# A nanobody against the sheet face of CyaY

The site on the iron donor protein CyaY from Porticoccus posed a mixed chemical problem. Exposed aliphatic and aromatic side chains lay along its strands, bordered by arginines, a lysine and glycine-containing loops. A binder had to cover the nonpolar surface while accommodating the charges and backbone groups around it.

Target sequence: MTEIGFTQLADELMLSVEDAIEGSGLDIDYESTGGVLTLTIEAENSKVIVSRQRAMSQVWLAARSGGFYLDHHDQNWRCTTTGETFEALLNRVCREQGAGEQEVFERSNG

Starting nanobody (VHH): QVQLQESGGGLVQAGGSLRLSCAASGSLDNLLARGWYRQAPGKEREFVAGILGDGNLMYADSVKGRFTISRDNDTVYLQMNSLKPEDTAVYYCAARILEDDDDGDSEEYWGQGTQVTVSS

A model of the two together, with the target as the first chain:
């Protein structure tokens, strides 16, 4: 993956998070500043942070349970340690941090 | 541009404690996170604990309640209590810093590692 291709894919992923939050109705605020996406889950005032590392072609996600690295593979972003897609990982950490049962990324209700 | 140096590793009996330190030199402007990872022989490097730039704390489930991360200026500490043989690993400190050129990319810097060995 080229650095230019990586940056576009990572930016699209991060924008998709914002769109998914807006569509979910969850009480999650987001702020994108300096290329870092910060989610605040209002129920617990807890944070999830998403950033990119172009040199490694990875997206990094920080949550209460840890720092996770994601590689782009076969049109998906996948966590290198758990194998989860980015969407599954984000849904899980948000649920763990107070977002409730509704998922940020809701494909089956689509 | 940023250099990290761990200290405080060693040999300790199960149930014991150690405190690791990670000193940083160079610029820590635009710091996103500081943290600790570990790697045991034959295993992949795994996250241990972290502090975000705003002070939010992160812990792997395997160390919650036993390890405490803290920061004092440029030095980050990992207080490790109730150590178990399973905690035996090389411990690495890391820093993630946003690049100055406003592309929104971050870079990750690593120390050289310090060995922690917990005997049964």
């Amino acid at each position: 993956m080229t650095e230019i291709g990586f940056t576009q894919l990572a930016d699209e992923l991060m924008l998709s998070v914002e769109d998914a939050i807006e569509g979910s109705g969850l009480d999650i605020d987001y702020e994108s500043t300096g290329g870092v996406l910060t989610l605040t889950i209002e129920a617990e005032n807890s944070k999830v942070i998403v950033s990119r590392q172009r040199a490694m072609s990875q997206v990094w996600l920080a949550a209460r349970s840890g720092g996770f690295y994601l590689d782009h593979h076969d049109q998906n972003w996948r966590c290198t340690t758990t194998g989860e897609t980015f969407e599954a990982l984000l849904n899980r950490v948000c649920r763990e941090q107070g977002a409730g049962e509704q998922e940020v990324f809701e494909r089956s209700n689509g | 541009q940023v250099q990290l140096q761990e200290s405080g590793g060693g040999l300790v009996q199960a149930g014991g404690s150690l405190r690791l330190s990670c000193a940083a030199s160079g610029s820590l402007d635009n710091l996103l996170a500081r943290g600790w990872y570990r790697q045991a022989p034959g295993k992949e490097r795994e996250f241990v604990a972290g502090i975000l730039g705003d002070g939010n704390l992160m812990y792997a489930d395997s160390v919650k309640g036993r390890f405490t991360i803290s920061r004092d200026n440029d030095t980050v500490y990992l207080q490790m209590n109730s150590l178990k043989p399973e905690d035996t690993a090389v411990y690495y400190c890391a820093a993630r810093i946003l690049e100055d050129d406003d592309d929104g990319d971050s870079e990750e810097y690593w120390g050289q590692g310090t060995q922690v060995t917990v005997s049964s």

Every structure and binding outcome here came from prediction, and none was measured. Residues were numbered sequentially along each chain, without an antibody numbering scheme.

In the starting model, the binder's CDR1 rested on target Val36 and Trp60, and CDR2 reached target Ile49 and Ala62 through Arg64. Framework Tyr37 and Phe47 met target Tyr69 and Gly66, while the acidic CDR3 paired with target Arg52 and Arg54. Each design was built from, and compared with, the baseline, meaning the best design up to that point.

## CDR3 and CDR1 over the sheet

Design 1 changed the binder by L98R and E108M in CDR3, and the predicted result was impaired binding. Arg98 kept the leucine's contact with target Val36 and added Thr33. Glu108 had hydrogen-bonded to target Tyr69, which Met108 only grazed. Binder Tyr37 also lost its bond to that tyrosine, and binder Ser106 its bonds to target Arg52. These losses may have outweighed the new polar contacts from binder Asp103 and Gly104.

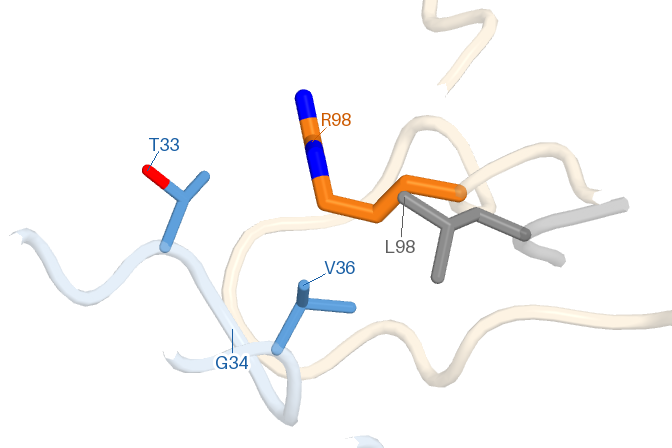
L98R beside target Thr33, Gly34 and Val36, with the old side chain gray, the new one orange and target residues blue. These views use one predicted model apiece and draw its polar contacts as dashes; the text counts only contacts that most of the models share.

Design 2, with L32Y in CDR1 and R96I in CDR3, was predicted to bind far more weakly than the baseline. Leu32 had rested on target Val36, while Arg96 had lain against target Trp60 and hydrogen-bonded to Gln53. The variant could not be placed reliably, so its contacts were unknown and neither replacement could be singled out.

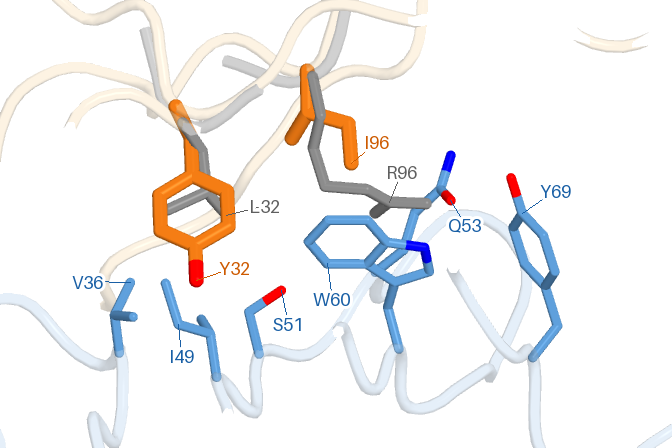
L32Y and R96I laid onto the earlier design's pose, near target Val36, Gln53 and Trp60.

Design 3 paired R96A with E107Q and was computed to be strongly unfavorable. Again no dependable binding geometry emerged. Glu107 had only skimmed target Gln53 and Ala55, so removing most of the side chain that covered target Trp60 seemed the likelier cause, though it was not tested alone.

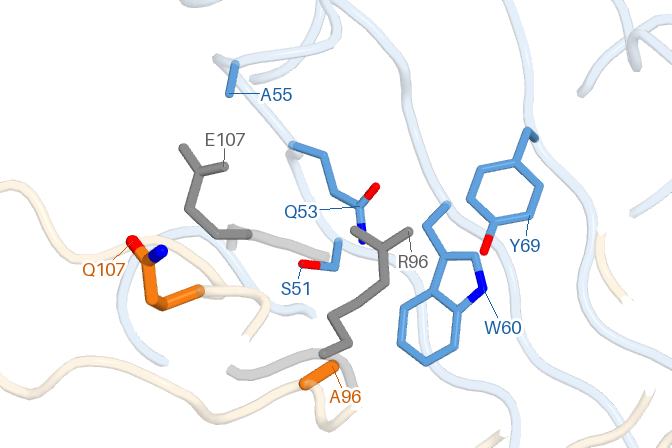
R96A and E107Q near target Gln53, Ala55 and Trp60.

## Backbone contacts and the arginine edge

Design 4 introduced Y59R in CDR2 and S106D in CDR3, with no net effect on predicted binding. Position 59 kept its main-chain hydrogen bond with target Arg64, an interaction that needs no particular side chain. Asp106 likewise kept the main-chain pairing with target Arg52, but traded serine's additional bond to that backbone for one to target Ser51. Neither replacement was retained.

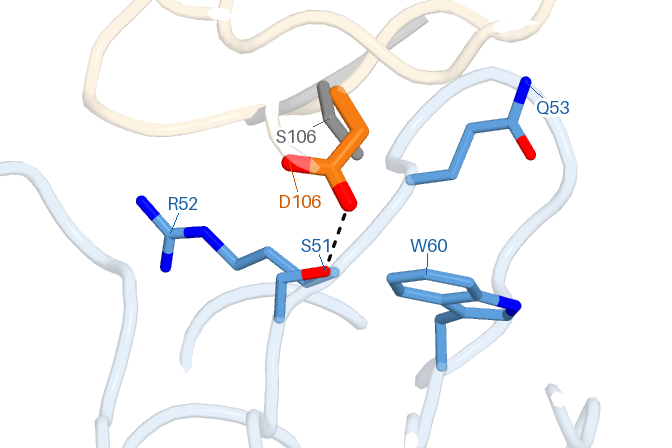
S106D among target Ser51, Arg52, Gln53 and Trp60.

Design 5, the E107L variant, was predicted to be a stronger binder than the baseline and took its place. Leucine, like glutamate, only brushed target Gln53 and Ala55, so direct contacts did not explain the gain. Removing a charge from a very acidic loop may have favored its bound shape.

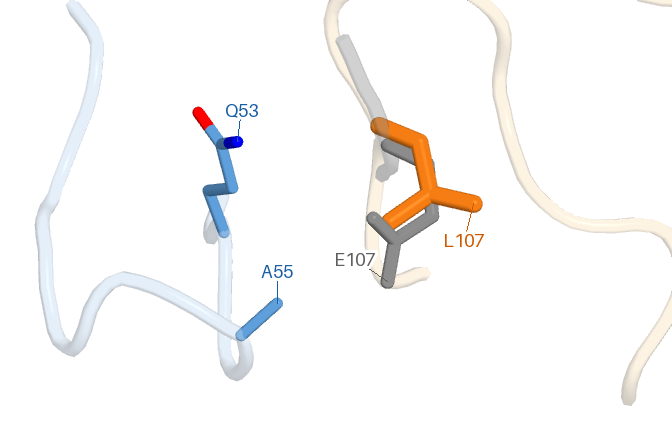
E107L beside target Gln53 and Ala55.

Design 6 combined D105L with S106T and was modelled as unfavorable. Asp105 had formed salt bridges with target Arg52 and Arg54, whereas leucine could only lie against them. Thr106 kept the bonds to the target's Arg52 backbone and added one to Arg54, but lost the baseline's bond to Ser51. Binder Glu99 and Asp101 picked up salt bridges to target Arg54, apparently without making up the difference.

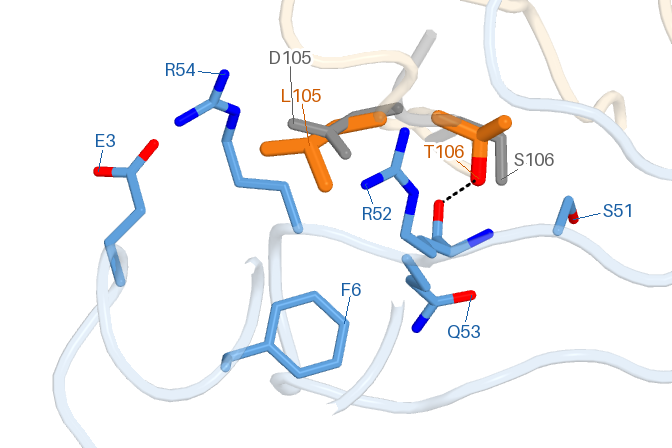
D105L and S106T near target Ser51, Arg52, Gln53 and Arg54.

## Around the target's Trp60 and Val36

Design 7 altered the binder by A33M in CDR1 and R96T, and predicted binding was impaired. Both positions still touched target Trp60, but the short threonine made no bond to target Gln53. Binder Lys64 also came close to target Arg64. Reduced reach at position 96 and repulsion between these positive charges were both plausible costs.

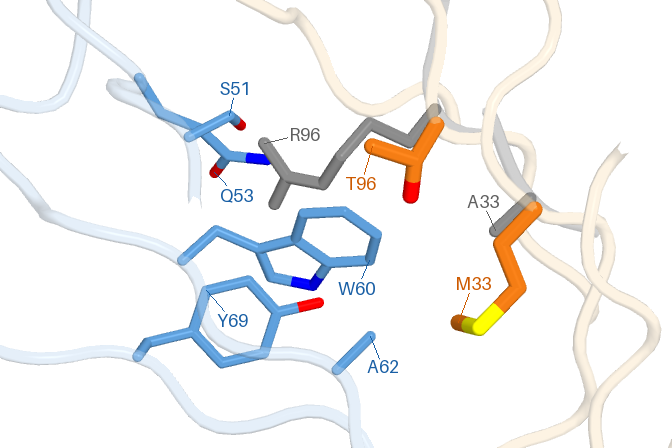
A33M and R96T near target Gln53, Trp60 and Ala62.

Design 8 carried L32I and the CDR2 replacement L57T, and was expected to be a much weaker binder than the baseline. Ile32 still met target Val36, while Thr57 gave up a marginal contact with target Arg64. Binder Ala33 came off target Trp60, and binder Lys64 again approached target Arg64. The two β-branched side chains may have shifted how the loops sat.

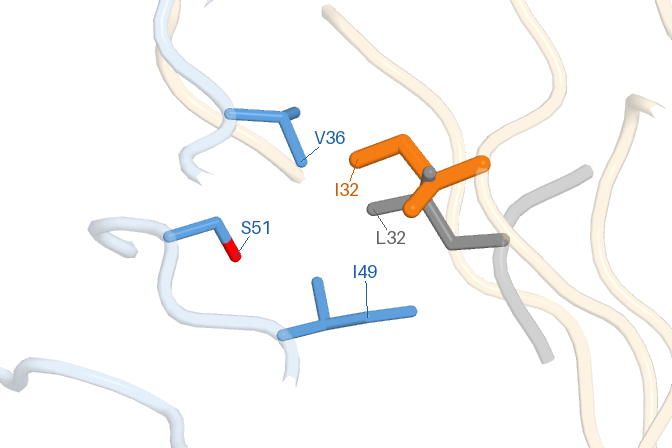
L32I beside target Val36, Ile49 and Ser51.

Design 9, R96P with G104L, was highly unfavorable in the prediction and gave no trustworthy complex. Arg96 had engaged target Gln53 and Trp60, and Gly104 had sat lightly against target Gly34, Gly35 and Arg52. Proline restricts the backbone and leucine needs more room than glycine, so either could have distorted CDR3.

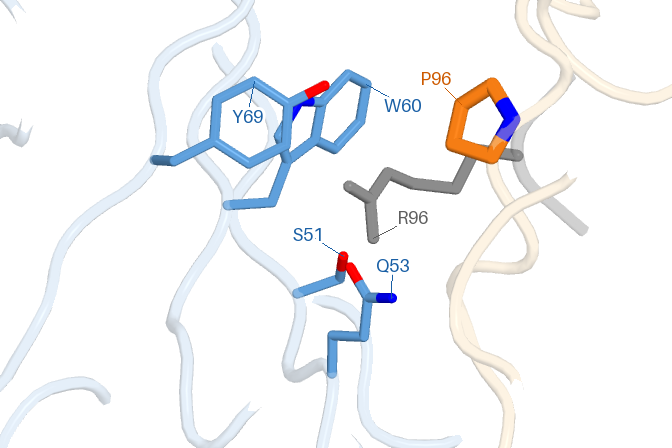
R96P laid onto the earlier design's pose, near target Gln53, Trp60 and Tyr69.

## CDR2 and the neighboring strands

Design 10 brought in M58F and R96F, and a large impairment of predicted binding followed. Met58 had fitted along target Ala62, Ala63 and Arg64, where a rigid ring might be harder to accommodate than a flexible chain. Phenylalanine at 96 could not make arginine's bond to target Gln53. With no reliable placement of the variant, the two effects could not be separated.

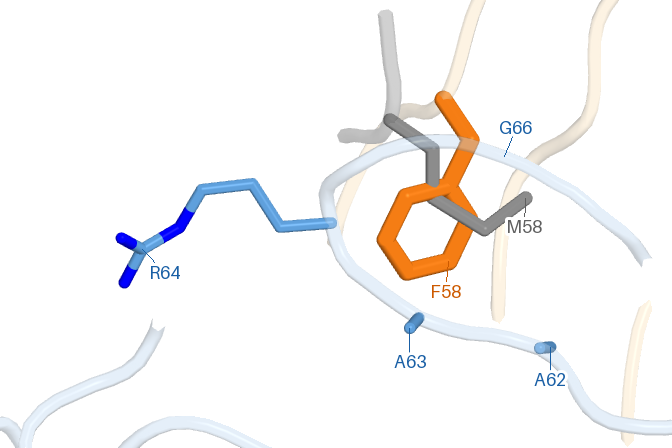
M58F near target Ala62, Ala63, Arg64 and Gly66.

Design 11, with N56Q and Y59F, was computed to bind more strongly than the baseline, and both replacements were carried forward alongside E107L. Asn56 had scarcely reached target Lys47. Glutamine, one methylene longer, lay against it and hydrogen-bonded to its backbone. Phe59 kept the main-chain bond with target Arg64. The visible change was at 56, but either replacement could have contributed.

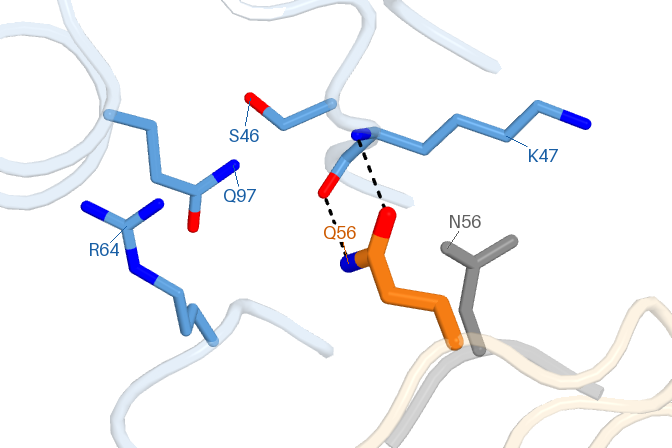
N56Q near target Ser46, Lys47, Arg64 and Gln97.

## CDR3 between the target's Arg52 and Tyr69

Design 12, S106G alone, had no appreciable predicted effect and was not kept. Glycine preserved the main-chain pairing with target Arg52 and bonded to target Ser51 through its backbone, suggesting that the serine hydroxyl was dispensable. Binder Tyr37 switched its hydrogen bonding from target Tyr69 to Trp60 and the Gly67 backbone.

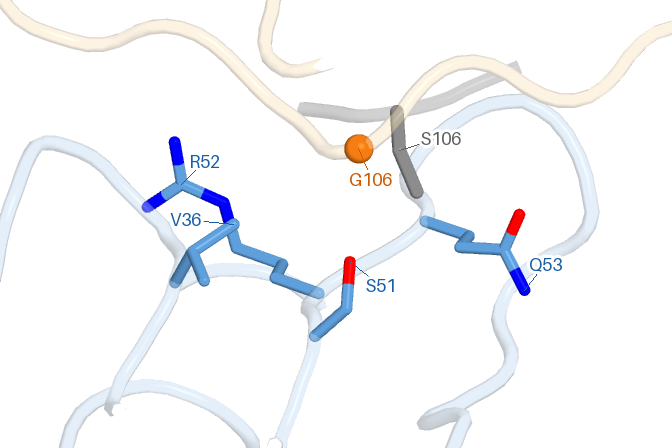
S106G near target Val36, Ser51, Arg52 and Gln53.

Design 13 changed the binder by L52I in CDR2 and R96K, and modelled binding was severely impaired. Ile52 still contacted target Ile49 and added Lys47. Lys96 reproduced arginine's contacts with target Gln53 and Trp60, and binder Glu108 gained a bond to that glutamine. These contacts did not account for the loss.

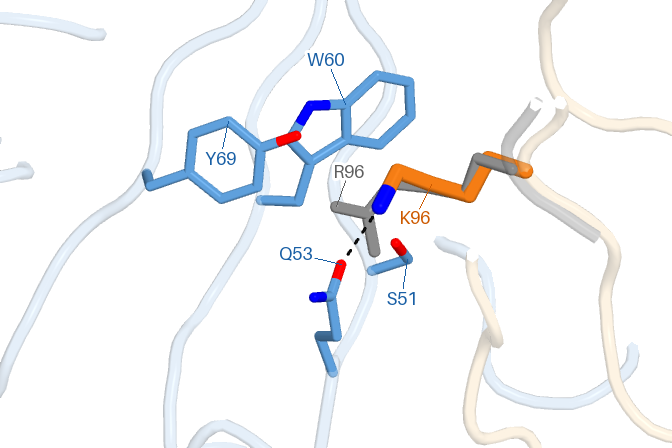
R96K near target Ser51, Gln53, Trp60 and Tyr69.

Design 14, the R96F and S106G variant, was predicted to be the stronger binder and became the baseline. Phe96 gave up the bond to target Gln53 but lay against both Trp60 and Tyr69, while the backbone of binder Gly106 now bonded to that glutamine. Binder Tyr37 switched partners as in design 12, Gln56 added contact with target Ser46, and binder Met58 left target Ala63.

Because S106G alone had been neutral on the same baseline, the gain pointed to Phe96, at least alongside Gly106. Its ring plausibly suited the two target aromatics. The loss in design 10 may therefore have come from M58F or from the different surrounding sequence.

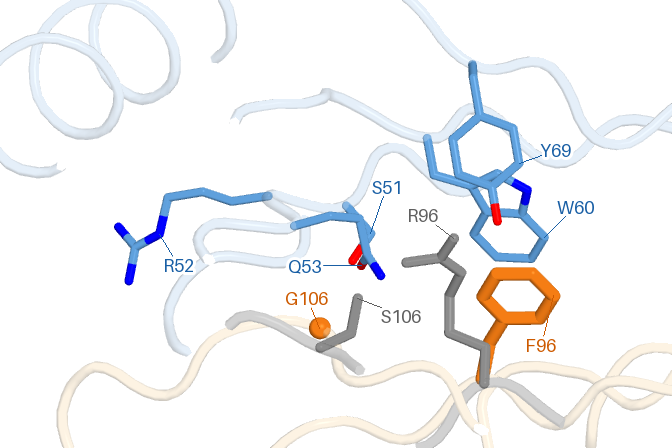
R96F and S106G among target Arg52, Gln53, Trp60 and Tyr69.

## The rim of the interface

Design 15 combined F59I with D102F in CDR3 and was neutral in the prediction, leaving the baseline unchanged. Ile59 held the same main-chain bond with target Arg64 that tyrosine, arginine and phenylalanine had made. Asp102 had only grazed target Gly34, and Phe102 found no consistent partner.

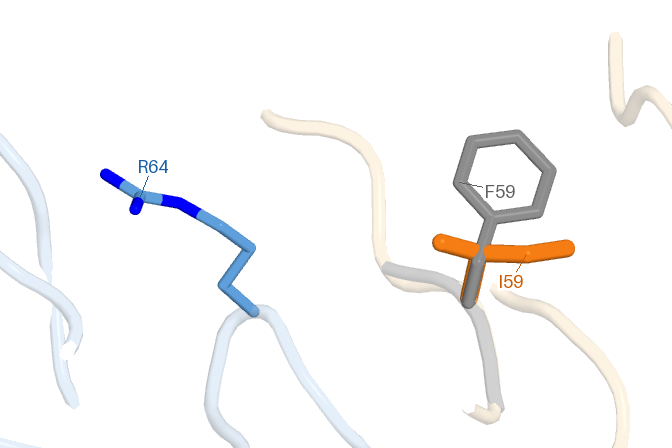
F59I beside target Arg64.

Design 16, with Q56N and D102Q, was expected to bind about as well as the baseline and was not adopted. Asn56 lost glutamine's packing against target Ser46 and Lys47, along with the bond to the lysine's backbone. Gln102 remained marginal at target Gly34. Unless D102Q compensated, the Gln56 contacts mattered less than design 11 had suggested.

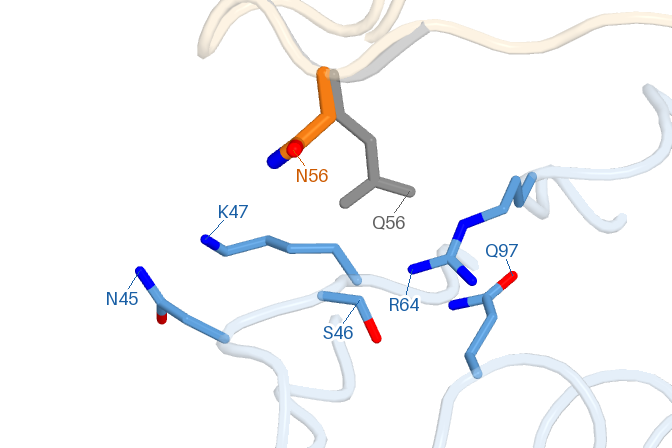
Q56N near target Asn45, Ser46 and Lys47.

## The whole interface

Design 14 was the best overall, carrying N56Q, Y59F, R96F, S106G and E107L. Its interface was modelled with confidence, and its predicted binding was far better than that of the starting nanobody.

Final sequence: QVQLQESGGGLVQAGGSLRLSCAASGSLDNLLARGWYRQAPGKEREFVAGILGDGQLMFADSVKGRFTISRDNDTVYLQMNSLKPEDTAVYYCAAFILEDDDDGDGLEYWGQGTQVTVSS

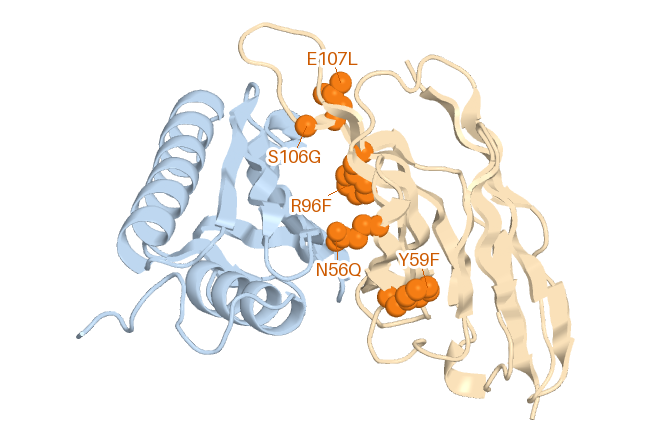
The final complex, with the target pale blue, the binder pale orange and side chains that differ from the start as orange spheres.

The predictions favored nonpolar cover across the sheet. Binder Phe96 lay on target Trp60 and Tyr69, supported by binder Ala33 and by hydrogen bonds from binder Tyr37 and Glu108. Binder leucines 32 and 98 covered target Val36, binder Leu52 covered target Ile49, and the binder's flexible Met58 fitted against target Ala62 and Gly66.

At the charged border, the favored design set binder Asp103 and Asp105 against the target's Arg52 and Arg54 pair, and binder Asp54 against target Lys47. Binder positions 59 and 106 worked mainly through their backbones and accepted several side chains, as did the peripheral position 102. Leucine was preferred to glutamate at 107, while the benefit of glutamine at 56 remained uncertain.

The predictions disfavored designs that exchanged the binder's acids at 105 or 108 for nonpolar residues, placed isoleucine at 32 or 52, added bulk at 58 or 104, or put alanine, isoleucine, threonine, proline or lysine at 96. Each of those replacements came with a second one, so these cautions applied most firmly to the pairs tested.